# Side-chain changes in a minibinder against Blc

Blc is a bacterial outer membrane lipoprotein of the lipocalin family. The site considered here lies mostly toward its C-terminus, where a helix and neighbouring loops offer nonpolar side chains, charged groups and exposed backbone.

Target sequence: MRTGTLPALAAGFAALLLAACSTQRLTPIATVAHVDLPRFMGKWYVIAAIPTFIDKNAYDAVESYRLRADGTIGTTYTFRKGGFDGAVETLRPRGWVVDHASNARWAMQFIWPIKAQYLIAYLSKDYGETIVARDARDYVWIMARTPAISVGEYRRLRHIVATFGYDTSKLRLYPQRWPAPPIPAAPA

Starting binder, 65 residues: DEEDNLSIVVDRDDPEDLEDLRELVRELREEREAKGKGPVRERIYLKRKDKKTGKYIYSEITVTV

A model of the two together, with the target as the first chain:
Amino acid sequence: MRTGTLPALAAGFAALLLAACSTQRLTPIATVAHVDLPRFMGKWYVIAAIPTFIDKNAYDAVESYRLRADGTIGTTYTFRKGGFDGAVETLRPRGWVVDHASNARWAMQFIWPIKAQYLIAYLSKDYGETIVARDARDYVWIMARTPAISVGEYRRLRHIVATFGYDTSKLRLYPQRWPAPPIPAAPA
Amino acid sequence: DEEDNLSIVVDRDDPEDLEDLRELVRELREEREAKGKGPVRERIYLKRKDKKTGKYIYSEITVTV
Repeated sequence: MRTGTLPALAAGFAALLLAACSTQRLTPIATVAHVDLPRFMGKWYVIAAIPTFIDKNAYDAVESYRLRADGTIGTTYTFRKGGFDGAVETLRPRGWVVDHASNARWAMQFIWPIKAQYLIAYLSKDYGETIVARDARDYVWIMARTPAISVGEYRRLRHIVATFGYDTSKLRLYPQRWPAPPIPAAPA
Repeated sequence: DEEDNLSIVVDRDDPEDLEDLRELVRELREEREAKGKGPVRERIYLKRKDKKTGKYIYSEITVTV
């Protein structure tokens, strides 16, 4: 009986272990290369999301960001619960920029001890539309400077979310009520 | 004058918007069928320019996906 079969079995086990290691992870989502933080501040309407437990039945959801003097991000997140006539909820999470080279990686604390990773994974050139994502692929936010976007833009943004590795069947549209439409100028 | 608004707007007078709506509905339905989910109703916004006033008129529709 020859002893030459043990090396082949050992090589086979090593290959299986490497394959198992390569399959157990969440590949980091690439962020945009750079965010001009002052330009990113202000109001963002939530158009669609894979929601958290906190905001899963939200109406008129708006996230407003403000750059604080200490370099942190002041956030005001407002929404109506259960309908356009629902009570307004206001959350004021505190944000920190984690990566100052890009300004696209934030840590957001909504409620102690919950800490949310915020990755600015997409940002349009005019700063009109953004996708905030997470490496865990648990939650994602599609946001715009206007309370509504065209159906074609929504399809495009959904496809971008899919490229990040999300299950887009979990996306929910977030209803937005806005003032009566303006006199017939172009949208926004 | 309050509207039940949705985040998605379709220009009813724009054939490309109507085609994009049809494509969105198809994509959502295919996605749900692939996951074994039943149909749902989604509410979207249509807009149309009133030729007399030049103002946009908005209305809501429901689509089944």

The binder initially meets this site through its first strand, its helix and adjoining loops. Each candidate is made from the best design so far, called the template, and compared with it. All structures and shifts in binding are computed predictions, untested by measurement.

## D20N/L28M

In the binder's helix, Asp20 rests against target Gly152 and forms a salt bridge with Arg155, while Leu28 only grazes target Arg158. Predicted binding is improved, and this candidate becomes the template.

Asn20 hydrogen-bonds to target Arg155 and also touches Val151 and Gly152. The binder shifts, altering contacts elsewhere, and neither change can be credited alone.

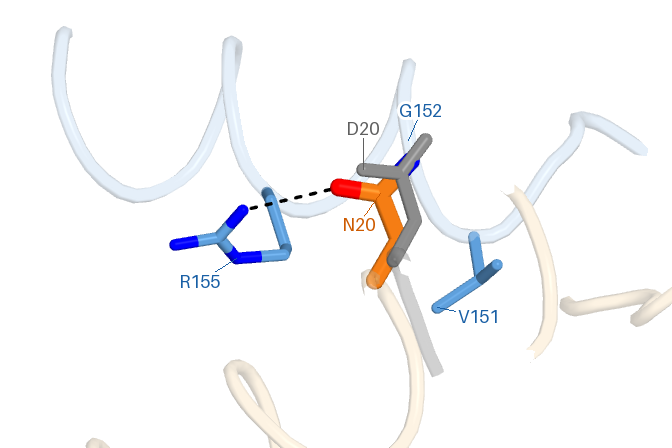
D20N beside target Val151, Gly152 and Arg155, with the old side chain gray, the new one orange and target residues blue. These views use one predicted model apiece and draw its polar contacts as dashes; the text counts only contacts that most of the models share.

## E31W

Glu31, further along the binder's helix, pairs with target Arg158 and hydrogen-bonds to Thr168 and the Ser169 backbone. With tryptophan, predicted binding is far weaker.

The candidate cannot be placed reliably. A bulky, uncharged ring probably cannot replace the carboxylate in this polar network.

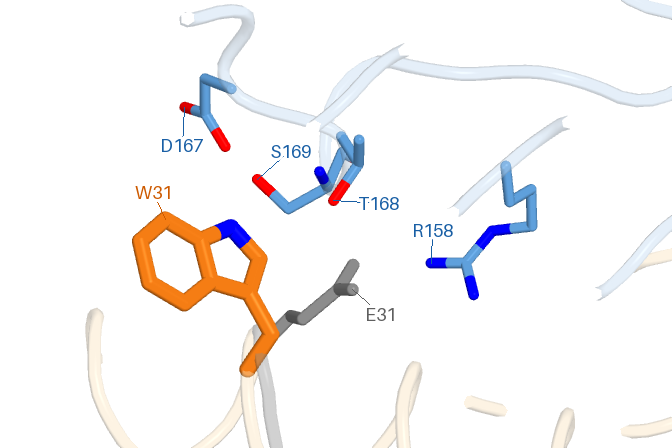
E31W laid onto the template's pose, near target Arg158, Thr168 and Ser169.

## E31K

Lysine reverses the charge of the same binder glutamate, the partner of target Arg158. Predicted binding is reduced, so Glu31 stays.

The pose is again uncertain, but repulsion from the arginine is a plausible cause.

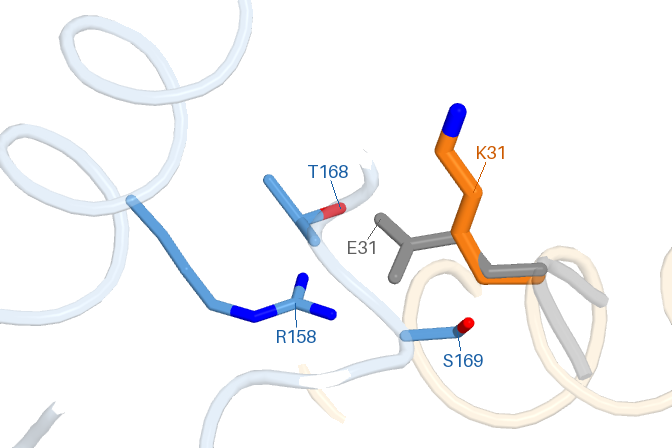
E31K with target Arg158, Thr168 and Ser169.

## I8E

Ile8, on the binder's first strand, nestles among target Ile149, Val151, Tyr154 and Leu173. Glutamate greatly reduces predicted binding.

No dependable pose emerges. Burying a charge in this nonpolar patch would likely strip it of water without supplying a counter-charge.

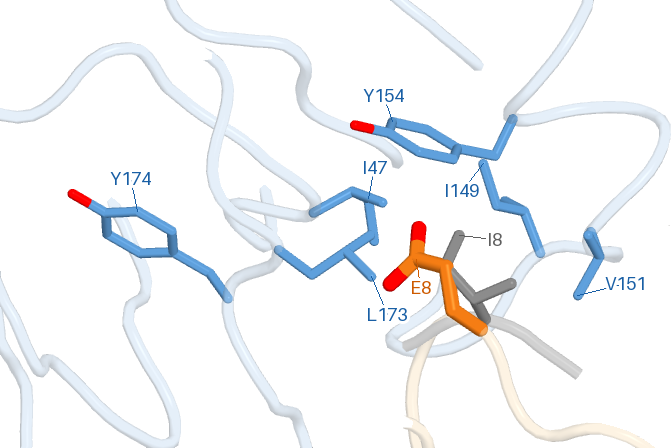
I8E amid target Ile149, Val151, Tyr154 and Leu173.

## L24S

From the binder's helix, Leu24 lies against target Val151, Tyr154, Arg155 and Arg158. The serine candidate is predicted to bind more weakly.

Ser24 scarcely reaches target Val151 and Arg155. Binder Leu21 and Met28 gain contacts, but these apparently cannot make up for the missing nonpolar bulk.

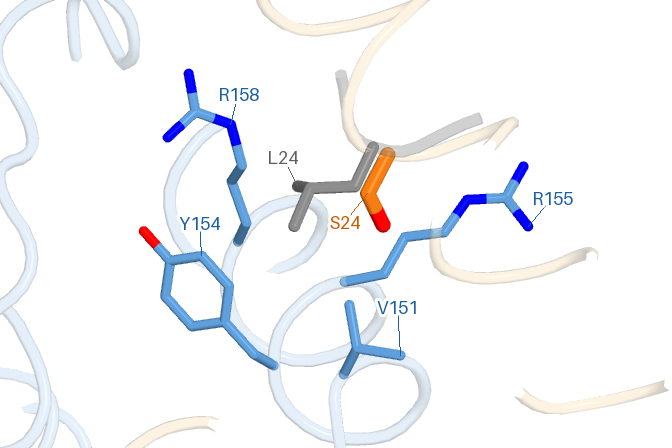
L24S facing target Val151, Tyr154, Arg155 and Arg158.

## K37I

Lys37, in a binder loop, forms a salt bridge with target Asp167 and a hydrogen bond with Ser169. Predicted binding is essentially unchanged, and the template is kept.

Ile37 merely brushes target Ser169, suggesting that the lysine's polar contacts contribute little overall.

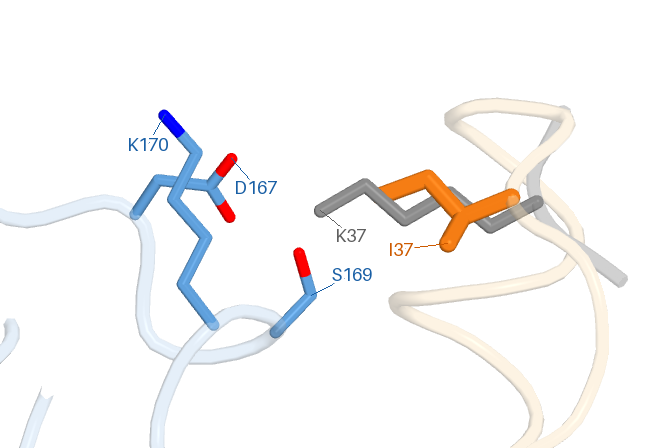
K37I near target Asp167, Ser169 and Lys170.

## E42K

On the binder's second strand, Glu42 touches target Arg172 and Leu173. Reversing its charge strengthens predicted binding, and Lys42 is carried forward.

The lysine has no lasting target contact. The binder repositions, trading some contacts for others: its Leu21 meets target Val151, its Tyr45 meets Ala148, and its Ser7 bonds to the backbone of target Ile47. The benefit may therefore be indirect.

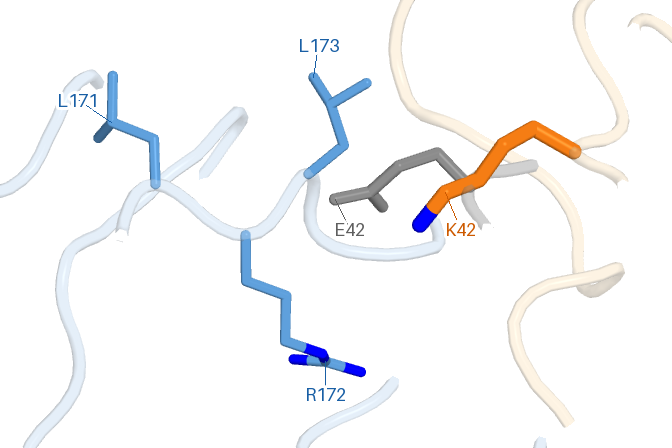
E42K beside target Leu171, Arg172 and Leu173.

## L6A/Y58Q

Binder loop residue Leu6 lightly touches target Tyr174 and Gln176, while Tyr58, on the third strand, leans on target Trp178. Together the changes weaken predicted binding.

Ala6 only skims target Gln176, and Gln58 skims target Phe84. Binder Tyr45 also loses its bond to the Gln176 backbone. Lost aromatic packing may matter, although the two changes cannot be separated.

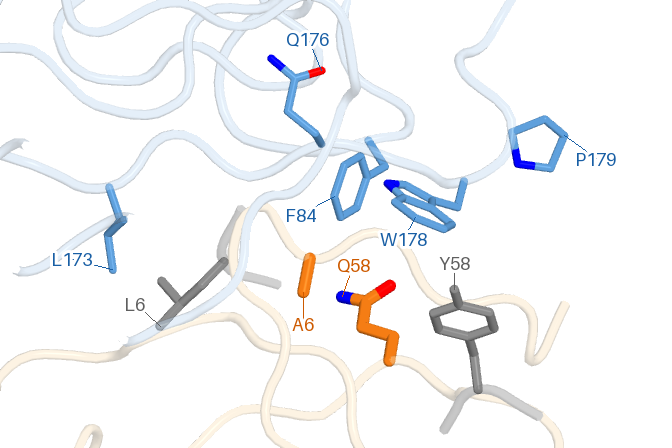
L6A/Y58Q with target Phe84, Leu173, Gln176 and Trp178.

## S7G

Binder Ser7, just before the first strand, hydrogen-bonds to the backbones of target Ile47 and Tyr174, and its own backbone pairs with Ile149. Predicted binding is stronger with glycine, which joins the template.

Gly7 pairs backbone to backbone with both target Ile149 and Tyr174, and binder Asn5 now does so with Gln176. Glycine's small size and flexibility probably let the chains align more closely.

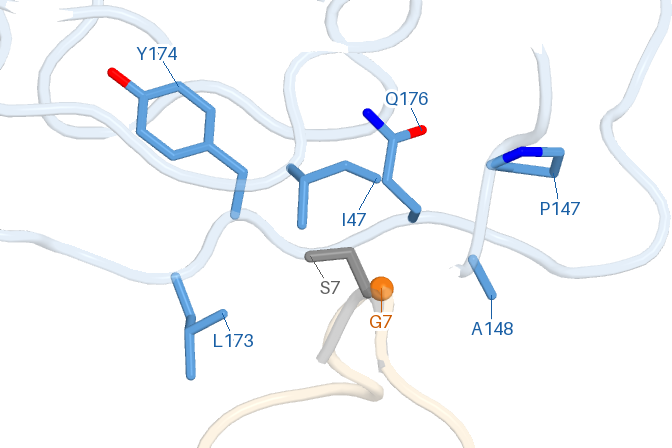
S7G among target Ile47, Ala148, Tyr174 and Gln176.

## K35Q

Lys35 of the binder's helix forms a salt bridge with target Asp167. Glutamine reduces predicted binding.

Gln35 finds no stable partner, which suggests that the positive charge is useful here.

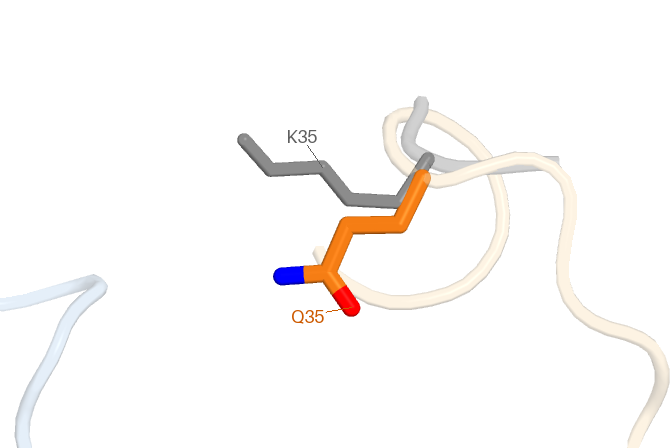
K35Q, with the template laid onto the new pose and no target residue close enough to draw.

## N5D

Asn5, in the binder's N-terminal loop, shares a backbone hydrogen bond with target Gln176. Predicted binding is much weaker with aspartate.

Asp5 retains only a glancing contact with target Pro175. Binder Gly7 loses its bond to Tyr174, and Val9 its contact with Trp178. Another negative charge in this acidic stretch of the binder may unsettle the backbone pairing.

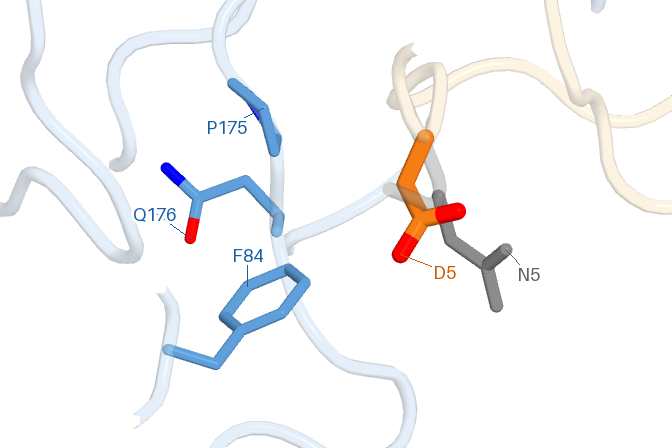
N5D near target Phe84, Pro175 and Gln176.

## Y45S

Tyr45, on the binder's second strand, lies against target Trp178 and hydrogen-bonds to the backbones of Gln176 and Trp178. Serine sharply reduces predicted binding.

Ser45 still touches the tryptophan but makes neither bond, presumably because its hydroxyl cannot reach as far. A new bond from the binder's Leu6 backbone to Trp178 does not compensate.

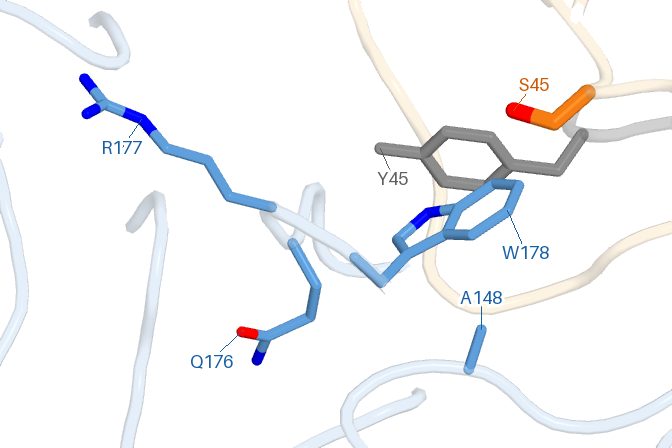
Y45S beside target Ala148, Gln176 and Trp178.

## K35A

Alanine trims binder Lys35, the partner of target Asp167, to a methyl group. The result is weaker predicted binding.

Like glutamine, Ala35 holds no steady contact. Both neutral replacements point to the lost salt bridge as the likely cause.

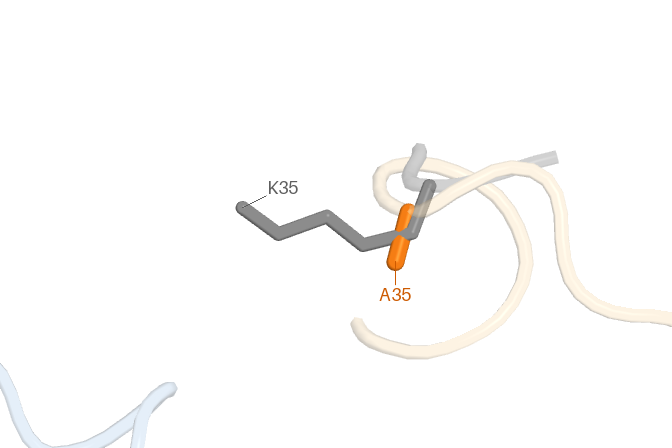
K35A, with the template laid onto the new pose and no target residue within drawing range.

## I8T/E23M

Binder Ile8 now contacts target Tyr154 and Leu173, and Glu23 in the binder's helix rests on target Arg155. For this pair, predicted binding is greatly reduced.

Thr8 touches target Ile149 and Val151 and bonds to the Ile149 backbone, while Met23 stays on Arg155. The pose moves, and binder Asn5 and Gly7 lose backbone bonds. Given I8E, polarity at position 8 is a reasonable suspect, though Met23 may contribute.

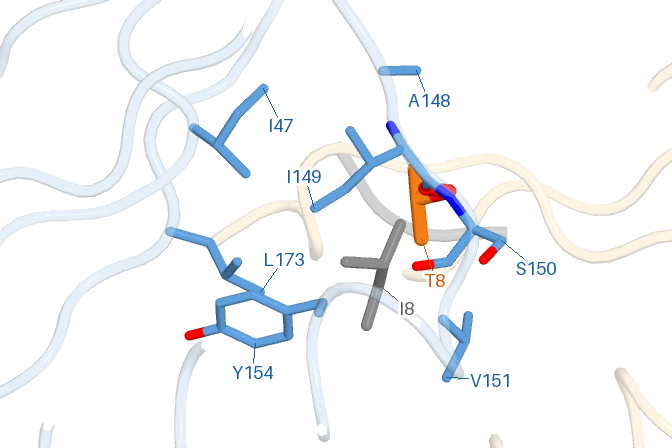
I8T with target Ile149, Val151, Tyr154 and Leu173.

## D17E

Asp17, early in the binder's helix, makes marginal contact with target Ser150, Val151 and Gly152. Lengthening it leaves predicted binding about the same, and the change is not kept.

Glu17 reaches target Val151 and bonds to the Gly152 backbone. The cost of ordering a longer side chain may offset these gains.

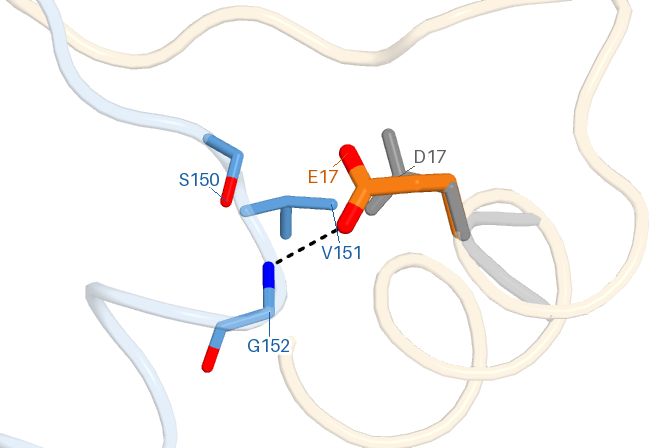
D17E beside target Ser150, Val151 and Gly152.

## L6V

In the current template, loop residue Leu6 sits against target Leu173 and Pro175. Valine improves predicted binding and is adopted.

Val6 contacts target Leu173 and Tyr174. Its β-branched shape favors an extended backbone, which may suit the pairing on either side.

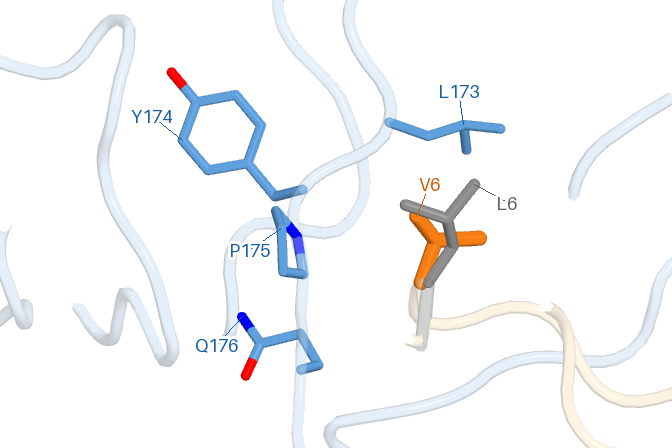
L6V against target Leu173, Tyr174 and Pro175.

## E31D

Aspartate shortens binder Glu31, which engages target Arg158, Thr168 and Ser169. Predicted binding is effectively unchanged, and the template keeps glutamate.

Asp31 preserves the Arg158 salt bridge and the Thr168 hydrogen bond, though not the bond to the Ser169 backbone. Alongside E31W and E31K, this suggests that negative charge matters more than exact length.

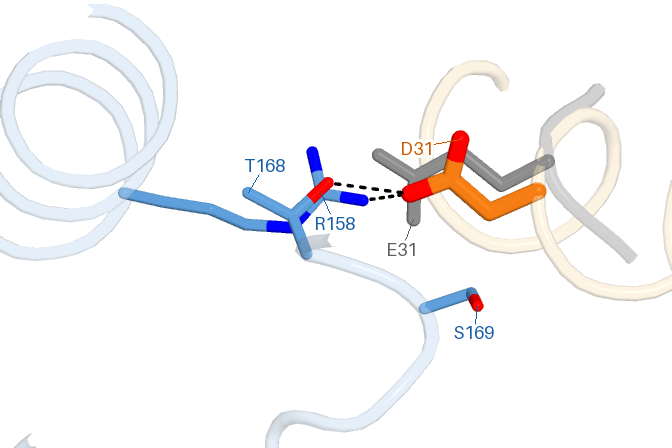
E31D with target Arg158, Thr168 and Ser169.

## The resulting design

The best design carries L6V/S7G/D20N/L28M/E42K. Its predicted binding is far stronger than the starting binder's, and its interface is modelled with confidence.

Final sequence: DEEDNVGIVVDRDDPEDLENLRELVREMREEREAKGKGPVRKRIYLKRKDKKTGKYIYSEITVTV

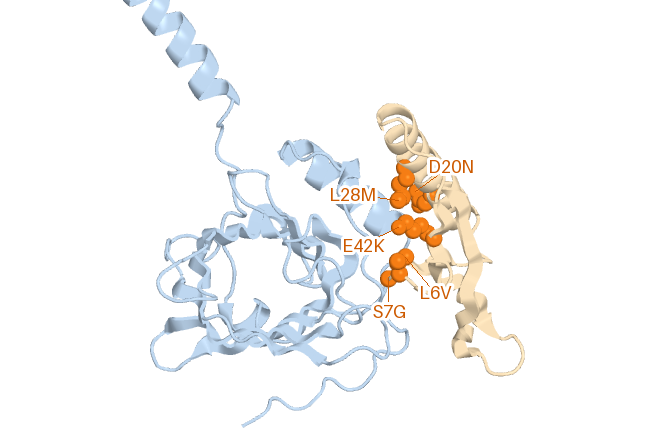
The final complex, with the target pale blue, the binder pale orange and side chains that differ from the start as orange spheres.

## What Blc wants from a binder

The predictions favor an extended segment at binder positions 5 to 9 that pairs with the backbone of target Ile149, Val151 and Gln176, with asparagine at 5, valine at 6 and glycine at 7. Nonpolar binder Ile8 and Leu24 cover the patch around target Val151 and Tyr154. Binder Tyr45 supplies a ring and a far-reaching hydroxyl at target Trp178, possibly helped by Tyr58.

Along the binder's helix, they favor an acid at 31 for target Arg158 and lysine at 35 for Asp167. Lysine at 42 and the Asn20/Met28 pair also help, for less certain reasons, while positions 17 and 37 tolerate the changes tried.

They argue against polar replacements at binder positions 8 and 24, aspartate at 5, a short side chain at 45, a neutral one at 35, and a bulky aromatic or positive one at 31.